# Designing a minibinder for 3-oxoadipate enol-lactonase

The target is a bacterial 3-oxoadipate enol-lactonase.

Target sequence: MAKFKLGKVQLYYEISGKGPPLLLIHGLGSSTEDWENQIPEFSESYQVIAVDLRGHGRSDRAPGPYKISLFADDLLQLLQTLEVDAVHLVGISLGGMIAFQMAVDAPDQIKSLTIVNSWAEMKLRNFRERLAYLQRLVIVPLLGMEVMGKLLSKRLFPKPEQGALRQTCVQRWMRNDPKSYGYTMRSVLGWSVMEQLGDIHCPVLVIAADQDYTPLAYKEAYVARLPQARLEIIHDSRHGTPMDQPKQFNRTVLTFLQENTPLAQE

Starting binder sequence: MLSYDEIVDTANDIRENADFTEPKNERLLSLKIEIAQKIFELLGSSDDAQKVYDTLMKLLNEYVDEYRSLQ

Predicted structure:
């Protein structure tokens, strides 16, 4: 357990295991805690680095504005401080957007890229999309983090047997700072790397839960722009795939990582 | 029309600082309730996204303006 200083901002991170470096990047309102089903298994073969983004978890509640490029720069500086020359990335949702941005900004430092339930751009093209964004943008400032956590937990973990997951979701979301959450929500607006995907030459795995927020066709469209990519569908899963289908998720990710890890290094 | 930044930052200030038991905040509370109802109307169904969006933005602007007038 450690903290990384970036000027006056401290970022919390954890390192587990030994082997090729692997960075896990959480989503909006999440933290390193949500990788609890991945870290033990992944750290058997990889040096797993899990980070709390600025404004999240045990990291500082730095003032805004935030941008995806700012999050990406934070993590590239963390890797430089840790003397990690090249890394495997796994990013979920917001973390996938950050991982894309890192691969665009520092392509020689990325060994492979795993993008989970994520986007290559966030542009609001019609009033349905604008309304959906506005709804998500204002629930927390208006009604608070607990209300948002309760709504999210039902969307992510709707099955009767998932009561413990729902309770954990609410408890973790209640710890989020509403101002930092808002800076993070706004950081994605207008962001795009769609026209730069052709510059990402490392192997890319795109994971799509069959019941994720966005249609499969959207993910297929950005996979088609990547020089060396494939799409894997995880069935009976929603946006929180590492938590709702941990076994299938872990197998899929580890298989891809092993395909792209030179044997001489292990 | 106020920016998303102004709306979010002010709504956070209202949530943290407004005492809705005070009579001066009666209209502010009424607007908060109306906005919440409109948001949850969206979760149910909407056939005219532009109308709902415009109504919600109008209410959010009034919410910020009311708060600012009380400061």
């Amino acid at each position: 357990m450690a903290k990384f200083k970036l000027g006056k901002v401290q970022l919390y991170y954890e390192i587990s295991g030994k082997g090729p470096p692997l960075l896990l990047i959480h989503g909006l309102g999440s933290s390193t805690e949500d990788w609890e089903n991945q870290i033990p298994e992944f750290s058997e073969s990889y040096q797993v680095i899990a980070v709390d983004l600025r404004g999240h978890g045990r990291s500082d509640r730095a003032p805004g504005p935030y941008k995806i490029s700012l999050f990406a720069d934070d993590l590239l500086q963390l890797l430089q401080t840790l003397e990690v020359d090249a890394v495997h990335l796994v990013g979920i949702s917001l973390g996938g957007m950050i991982a894309f941005q890192m691969a665009v900004d520092a392509p020689d430092q990325i060994k492979s890229l795993t993008i989970v339930n994520s986007w290559a751009e966030m542009k609001l093209r019609n009033f349905r999309e604008r309304l959906a964004y506005l709804q998500r943008l204002v629930i927390v400032p208006l009604l608070g983090m607990e209300v948002m956590g309760k709504l999210l937990s039902k969307r992510l973990f709707p099955k009767p047997e998932q009561g413990a997951l729902r309770q954990t979701c609410v408890q973790r979301w209640m710890r989020n700072d509403p101002k930092s959450y808002g800076y993070t929500m706004r950081s994605v607006l207008g962001w795009s790397v769609m026209e730069q995907l052709g510059d990402i030459h490392c192997p890319v795995l795109v994971i799509a839960a069959d019941q994720d927020y966005t249609p499969l066709a959207y993910k297929e469209a950005y996979v088609a722009r990547l020089p060396q990519a494939r799409l894997e569908i995880i069935h009976d899963s929603r946006h929180g795939t590492p938590m709702d289908q941990p076994k299938q998720f872990n197998r899929t990710v580890l298989t891809f990582l092993q395909e792209n890890t030179p044997l001489a290094q292990e | 029309m106020l920016s998303y930044d102004e709306i979010v930052d002010t709504a956070n200030d209202i949530r943290e600082n407004a005492d809705f038991t005070e009579p001066k905040n009666e209209r502010l509370l009424s607007l908060k309730i109306e906005i919440a109802q409109k948001i949850f109307e969206l979760l149910g169904s909407s056939d005219d996204a532009q109308k709902v969006y415009d109504t919600l933005m109008k209410l959010l602007n009034e919410y910020v303006d009311e708060y600012r007038s009380l400061q």

All structures and binding outcomes here come from prediction, and none has been measured.

1. The starting binder is the first working design. This candidate changes its I to P at position 7, D to E at 9 and A to D at 11. I7 grazes target V138, D9 forms a salt bridge with target R186, and A11 rests on target P141. The mutations are predicted to weaken binding greatly and are dropped. No reliable complex emerges, perhaps because proline disrupts the first helix or aspartate puts charge against a nonpolar surface.

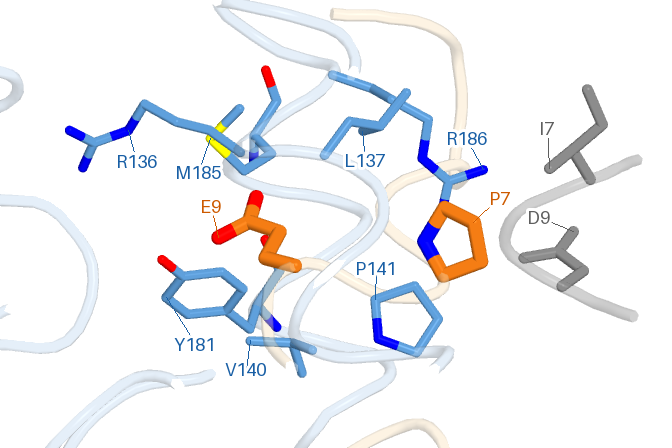
I to P at 7 and D to E at 9 overlaid on the earlier pose near target L137, P141 and R186, with old side chains gray, new ones orange and target residues blue. Only one of the repeated predictions is pictured each time, with dashes for its possible hydrogen bonds; the discussion ignores those that don't recur across predictions.

2. The binder changes L to I at position 43, V to T at 52 and L to D at 60. L43 brushes target Q135, L151 and R155, V52 meets target L131, and L60 sits against target L134 and V138. Binding is predicted to weaken sharply, and the working design stands. The binder finds no dependable placement, with burial of charge at 60 a likely cause.

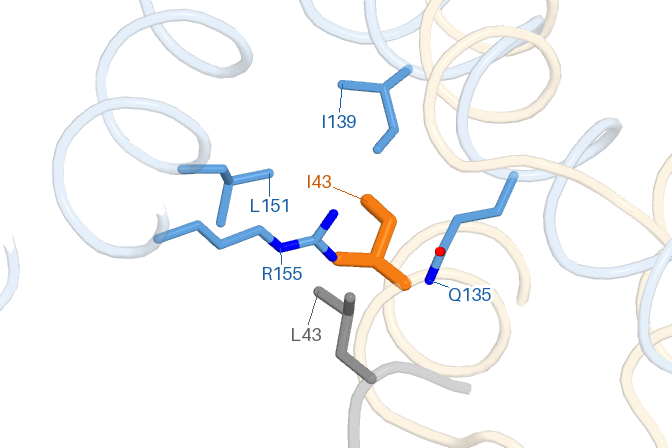
L to I at 43 overlaid on the earlier pose, with target Q135, I139, L151 and R155.

3. Next come D to G at position 5 and L to R at 42. Binder D5 pairs with target R186, while L42 contacts target L131 and Q135. This candidate is predicted to weaken binding severely and is discarded. Its pose is uncertain, but glycine removes a salt bridge and tends to destabilize helices, which could explain the loss.

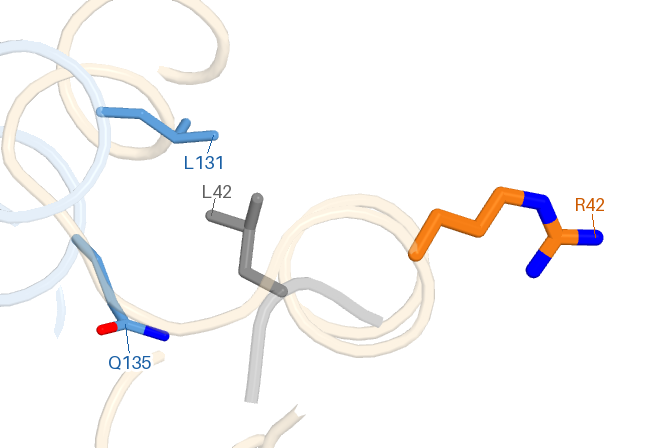
L to R at 42 overlaid on the earlier pose, with target L131 and Q135.

4. The mutations are N to H at position 12, which touches target P141, and L to M at 43, at the interface's edge. Predicted binding is essentially unchanged, so neither is kept. H12 also reaches target V140, P178 and K179, while M43 stays peripheral. Binder R15 gains target G144 but loses packing against P141 and P178, so the changes may cancel.

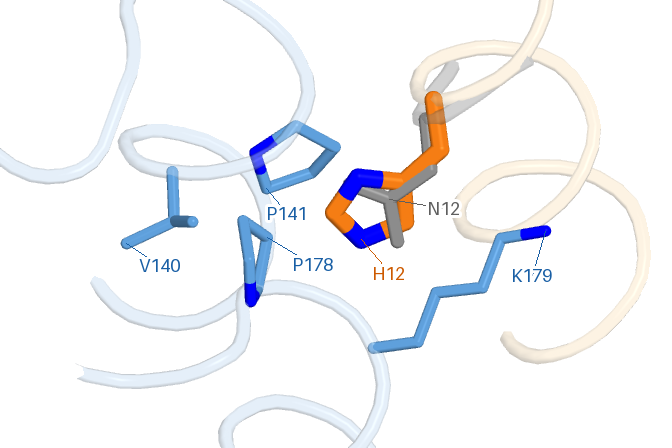
N to H at 12, with target V140, P141, P178 and K179.

5. This candidate has A to Q at position 11, beside target P141, and D to P at 47, a loop residue skimming target R128. The pair is predicted to weaken binding greatly and is set aside. No convincing complex forms. The polar amide may suit its nonpolar surroundings poorly, or proline may distort the loop.

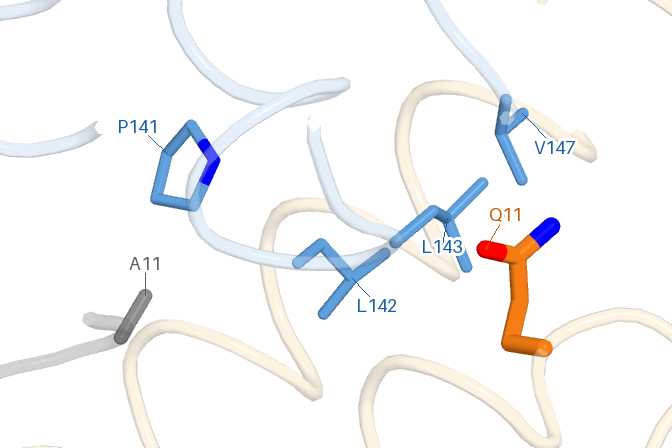
A to Q at 11 overlaid on the earlier pose, with target P141, L142, L143 and V147.

6. The binder changes I to M at position 39 and Y to W at 53. I39 contacts target V138 and I139, and its backbone hydrogen-bonds to target Q135. Y53 lies against target F127, R130, L131 and L134. Binding is predicted to weaken drastically, and both mutations are dropped. The pose becomes unreliable even though both replacements are hydrophobic, suggesting that shape matters at one or both sites.

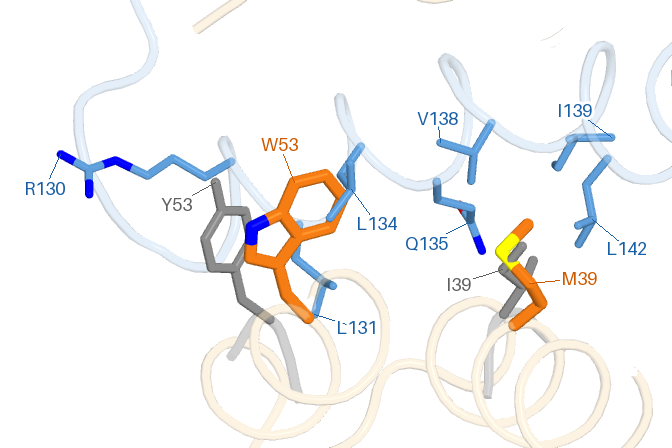
I to M at 39 and Y to W at 53 overlaid on the earlier pose, with target L131, L134, Q135 and I139.

7. Here the mutations are A to M at position 11, next to target P141, and L to Y at 42, next to target L131 and Q135. Together they are predicted to strengthen binding, and this becomes the working design. M11 spans target V138, P141 and L142. Y42 makes no lasting contact, and binder A36 loses target L143. Methionine plausibly fills nonpolar space that alanine leaves open, although its effect is not isolated.

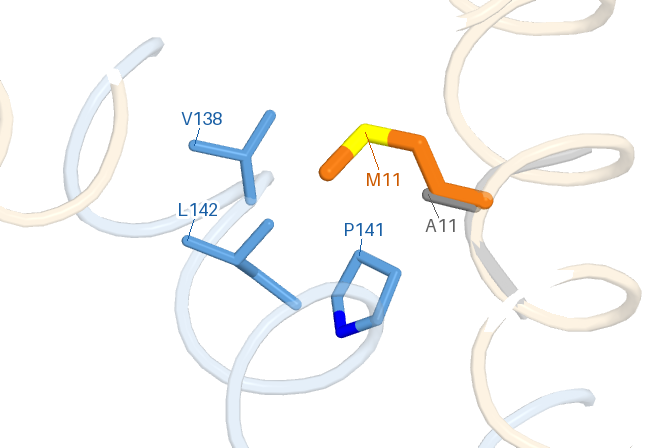
A to M at 11, with target V138, P141 and L142.

8. The next candidate carries D to V at position 5, I to L at 35 and E to H at 41. Binder D5 pairs with target R186, I35 touches target L142, and E41 has no stable partner. The set is predicted to weaken binding heavily and is not kept. No trustworthy pose remains. As in candidate 3, losing the acid at 5 is a suspect, though other mutations accompany it both times.

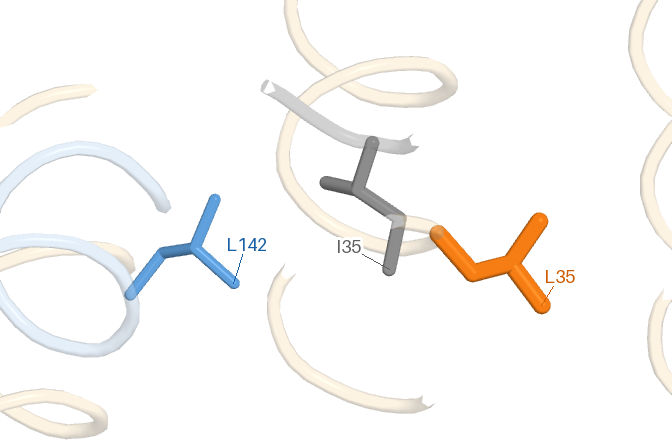
I to L at 35 overlaid on the earlier pose, with target L142.

9. The binder changes M to V at position 11 and A to Q at 36. M11 covers target V138, P141 and L142, which A36 only brushes. These mutations are predicted to weaken binding greatly and are dropped. The binder shifts: V11 meets target L137 and V138, Q36 meets target L143, and binder Y4 trades target Y133, L137 and L189 for L124 and R130. Branched valine may fit poorly, or the larger glutamine may displace its helix.

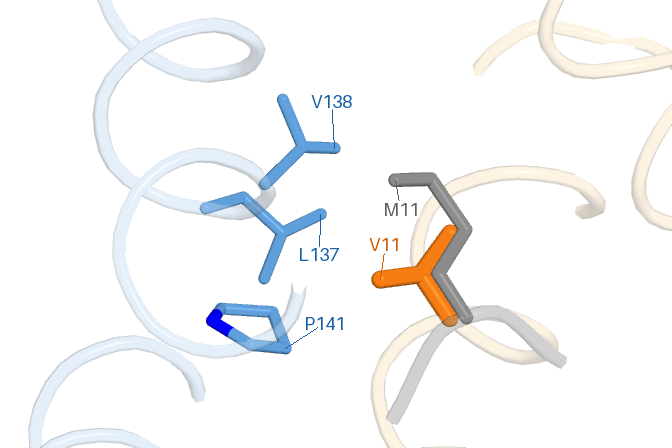
M to V at 11, with the old binder overlaid on the new pose beside target L137, V138 and P141.

10. This candidate combines N to H at position 12, S to D at 46 and V to Q at 52. The old residues touch target P141, R128 (lightly) and L131, respectively. The combination is predicted to strengthen binding and becomes the working design. H12 adds target P178 and K179, the D46 backbone hydrogen-bonds to target R128, and Q52 retains L131. Binder E16 gains a salt bridge to target K179 and A36 regains L143, though D5 and I39 lose some packing. Since histidine brought no net gain in candidate 4, the benefit may come from the other mutations or the combination.

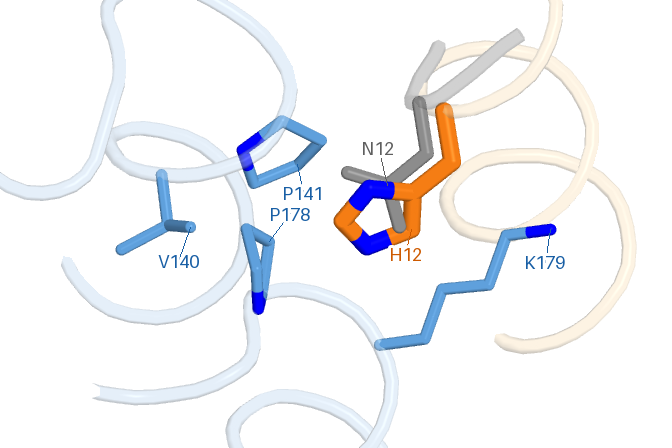
N to H at 12, with target V140, P141, P178 and K179.

11. Next are I to F at position 35, against target L142, and L to E at 43, barely reaching target Q135. Binding is predicted to weaken, so the working design stays. F35 adds target V138, and E43 forms a salt bridge with target R155. However, binder Y4 loses target L134, and Y42 loses the L131 contact it makes in the working design. The added contacts may come at the cost of the surrounding fit.

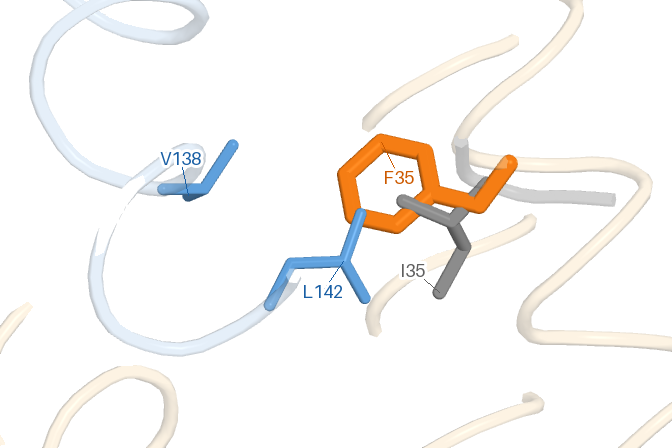
I to F at 35, with target V138 and L142.

12. The binder's second helix receives I to F at position 35, I to A at 39 and F to L at 40. I35 touches target L142, I39 meets target Q135 and I139, and F40 covers target L143 and L151. This candidate is predicted to weaken binding severely and is discarded. It has no dependable pose, probably because shrinking adjacent side chains hollows out the hydrophobic interface.

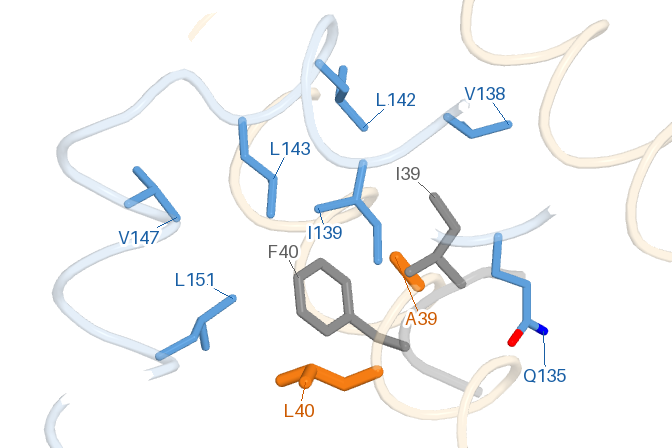
I to A at 39 and F to L at 40 overlaid on the earlier pose, with target I139, L143 and L151.

13. The mutations are H to N at position 12, D to E at 47 and D to A at 65. Binder H12 contacts target P141, P178 and K179, the D47 backbone hydrogen-bonds to target R128, and D65 has no steady partner. Predicted binding holds about level, and the working design is retained. N12 keeps only P141 and E47 just grazes R128. Binder R15 may compensate by reaching target P178 and hydrogen-bonding to the P141 backbone.

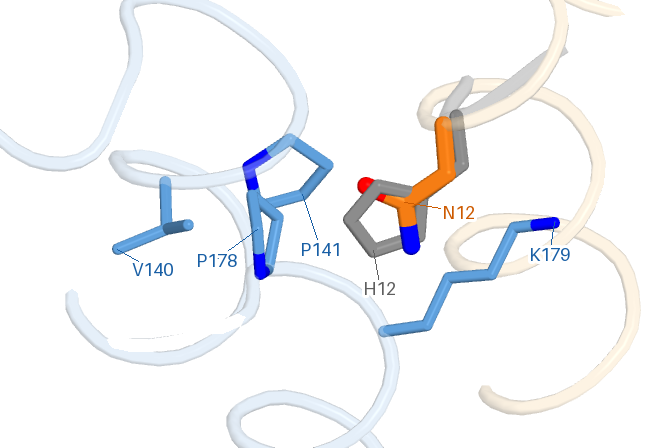
H to N at 12, with target V140, P141, P178 and K179.

14. This candidate has L to K at position 43, Y to N at 53 and L to A at 56. Binder L43 skims target Q135, Y53 covers target F127, R130, L131 and L134, and L56 also meets L134. The changes are predicted to weaken binding and are not carried forward. K43 reaches target L131, but N53 and A56 scarcely touch the target. Lost packing around target L134 is the likely cost.

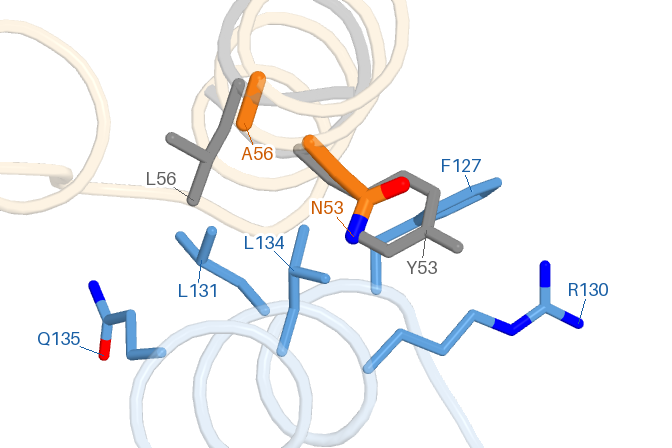
Y to N at 53 and L to A at 56, with target F127, R130, L131 and L134.

15. The binder changes H to Y at position 12, beside target P141, P178 and K179, and Y to Q at 42, beside target L131. Little change in binding is predicted, and neither is adopted. Y12 adds target V140 and G182 and hydrogen-bonds to the P178 backbone. Q42 hydrogen-bonds to target Q135, while binder I39 loses its own bond there. Both positions appear to tolerate some variety.

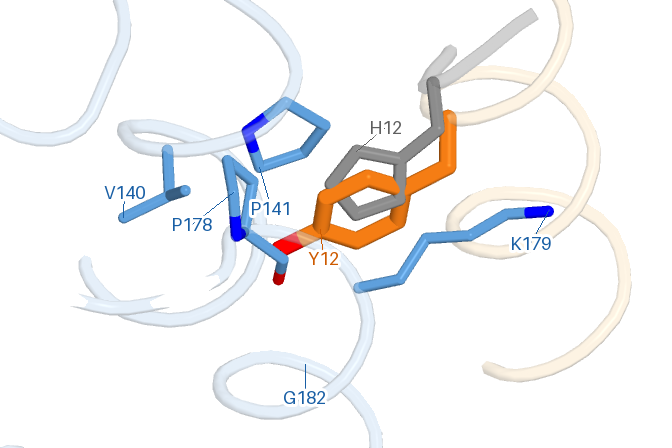
H to Y at 12, with target V140, P141, P178, K179 and G182.

16. Here the mutations are M to R at position 11, L to K at 43 and D to S at 46. Binder M11 lies on target V138, P141 and L142, L43 grazes target Q135, and the D46 backbone bonds to target R128. They are predicted to weaken binding greatly and are dropped. The pose shifts, with R11 touching target P141 and hydrogen-bonding to the L137 backbone. K43 makes no stable contact, S46 barely reaches R128, and binder Y4 and V8 lose packing. Arginine's charge may steer it away from methionine's nonpolar site.

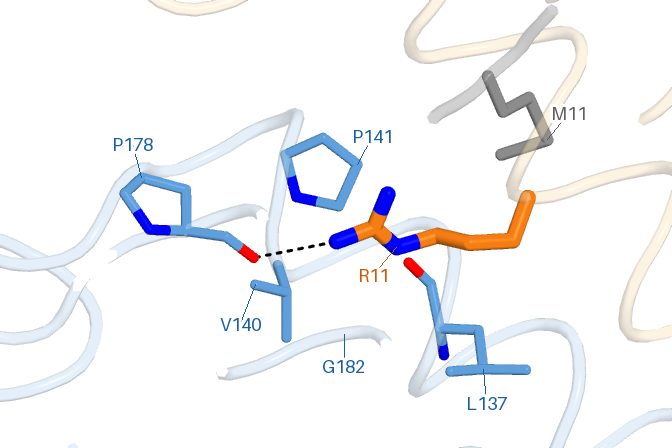
M to R at 11, with the old binder overlaid on the new pose beside target L137, V140 and P141.

The best design overall is candidate 10, which carries M11, H12, Y42, D46 and Q52. It has a confidently modelled interface and is predicted to bind far more strongly than the starting binder.

Final sequence: MLSYDEIVDTMHDIRENADFTEPKNERLLSLKIEIAQKIFEYLGSDDDAQKQYDTLMKLLNEYVDEYRSLQ

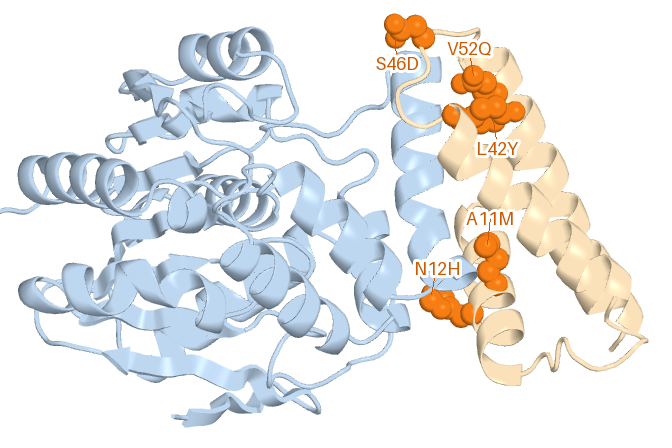
The final complex, with the target pale blue, the binder pale orange and side chains that differ from the start as orange spheres.

The predictions favor a closely fitted hydrophobic core, although mutations made together leave individual contributions uncertain. At binder position 11, they favor a long, flexible, nonpolar side chain across target V138, P141 and L142. Binder I35, I39 and F40 cover target L142, I139, L143 and L151. Aromatic Y53, with nonpolar L56 and L60, covers the target stretch from F127 to V138, while binder Y4 and V8 hold target L137.

Around this core, the predictions favor acids at binder positions 5 and 9 facing target R186 and at 16 facing target K179, plus a loop at 45 to 47 whose backbone bonds to target R128. Position 12 accepts N, H or Y, and 42 accepts Y or Q. They disfavor polar or charged residues at 11, charge at 60, shrinking or reshaping the core side chains, and proline or glycine in the first helix.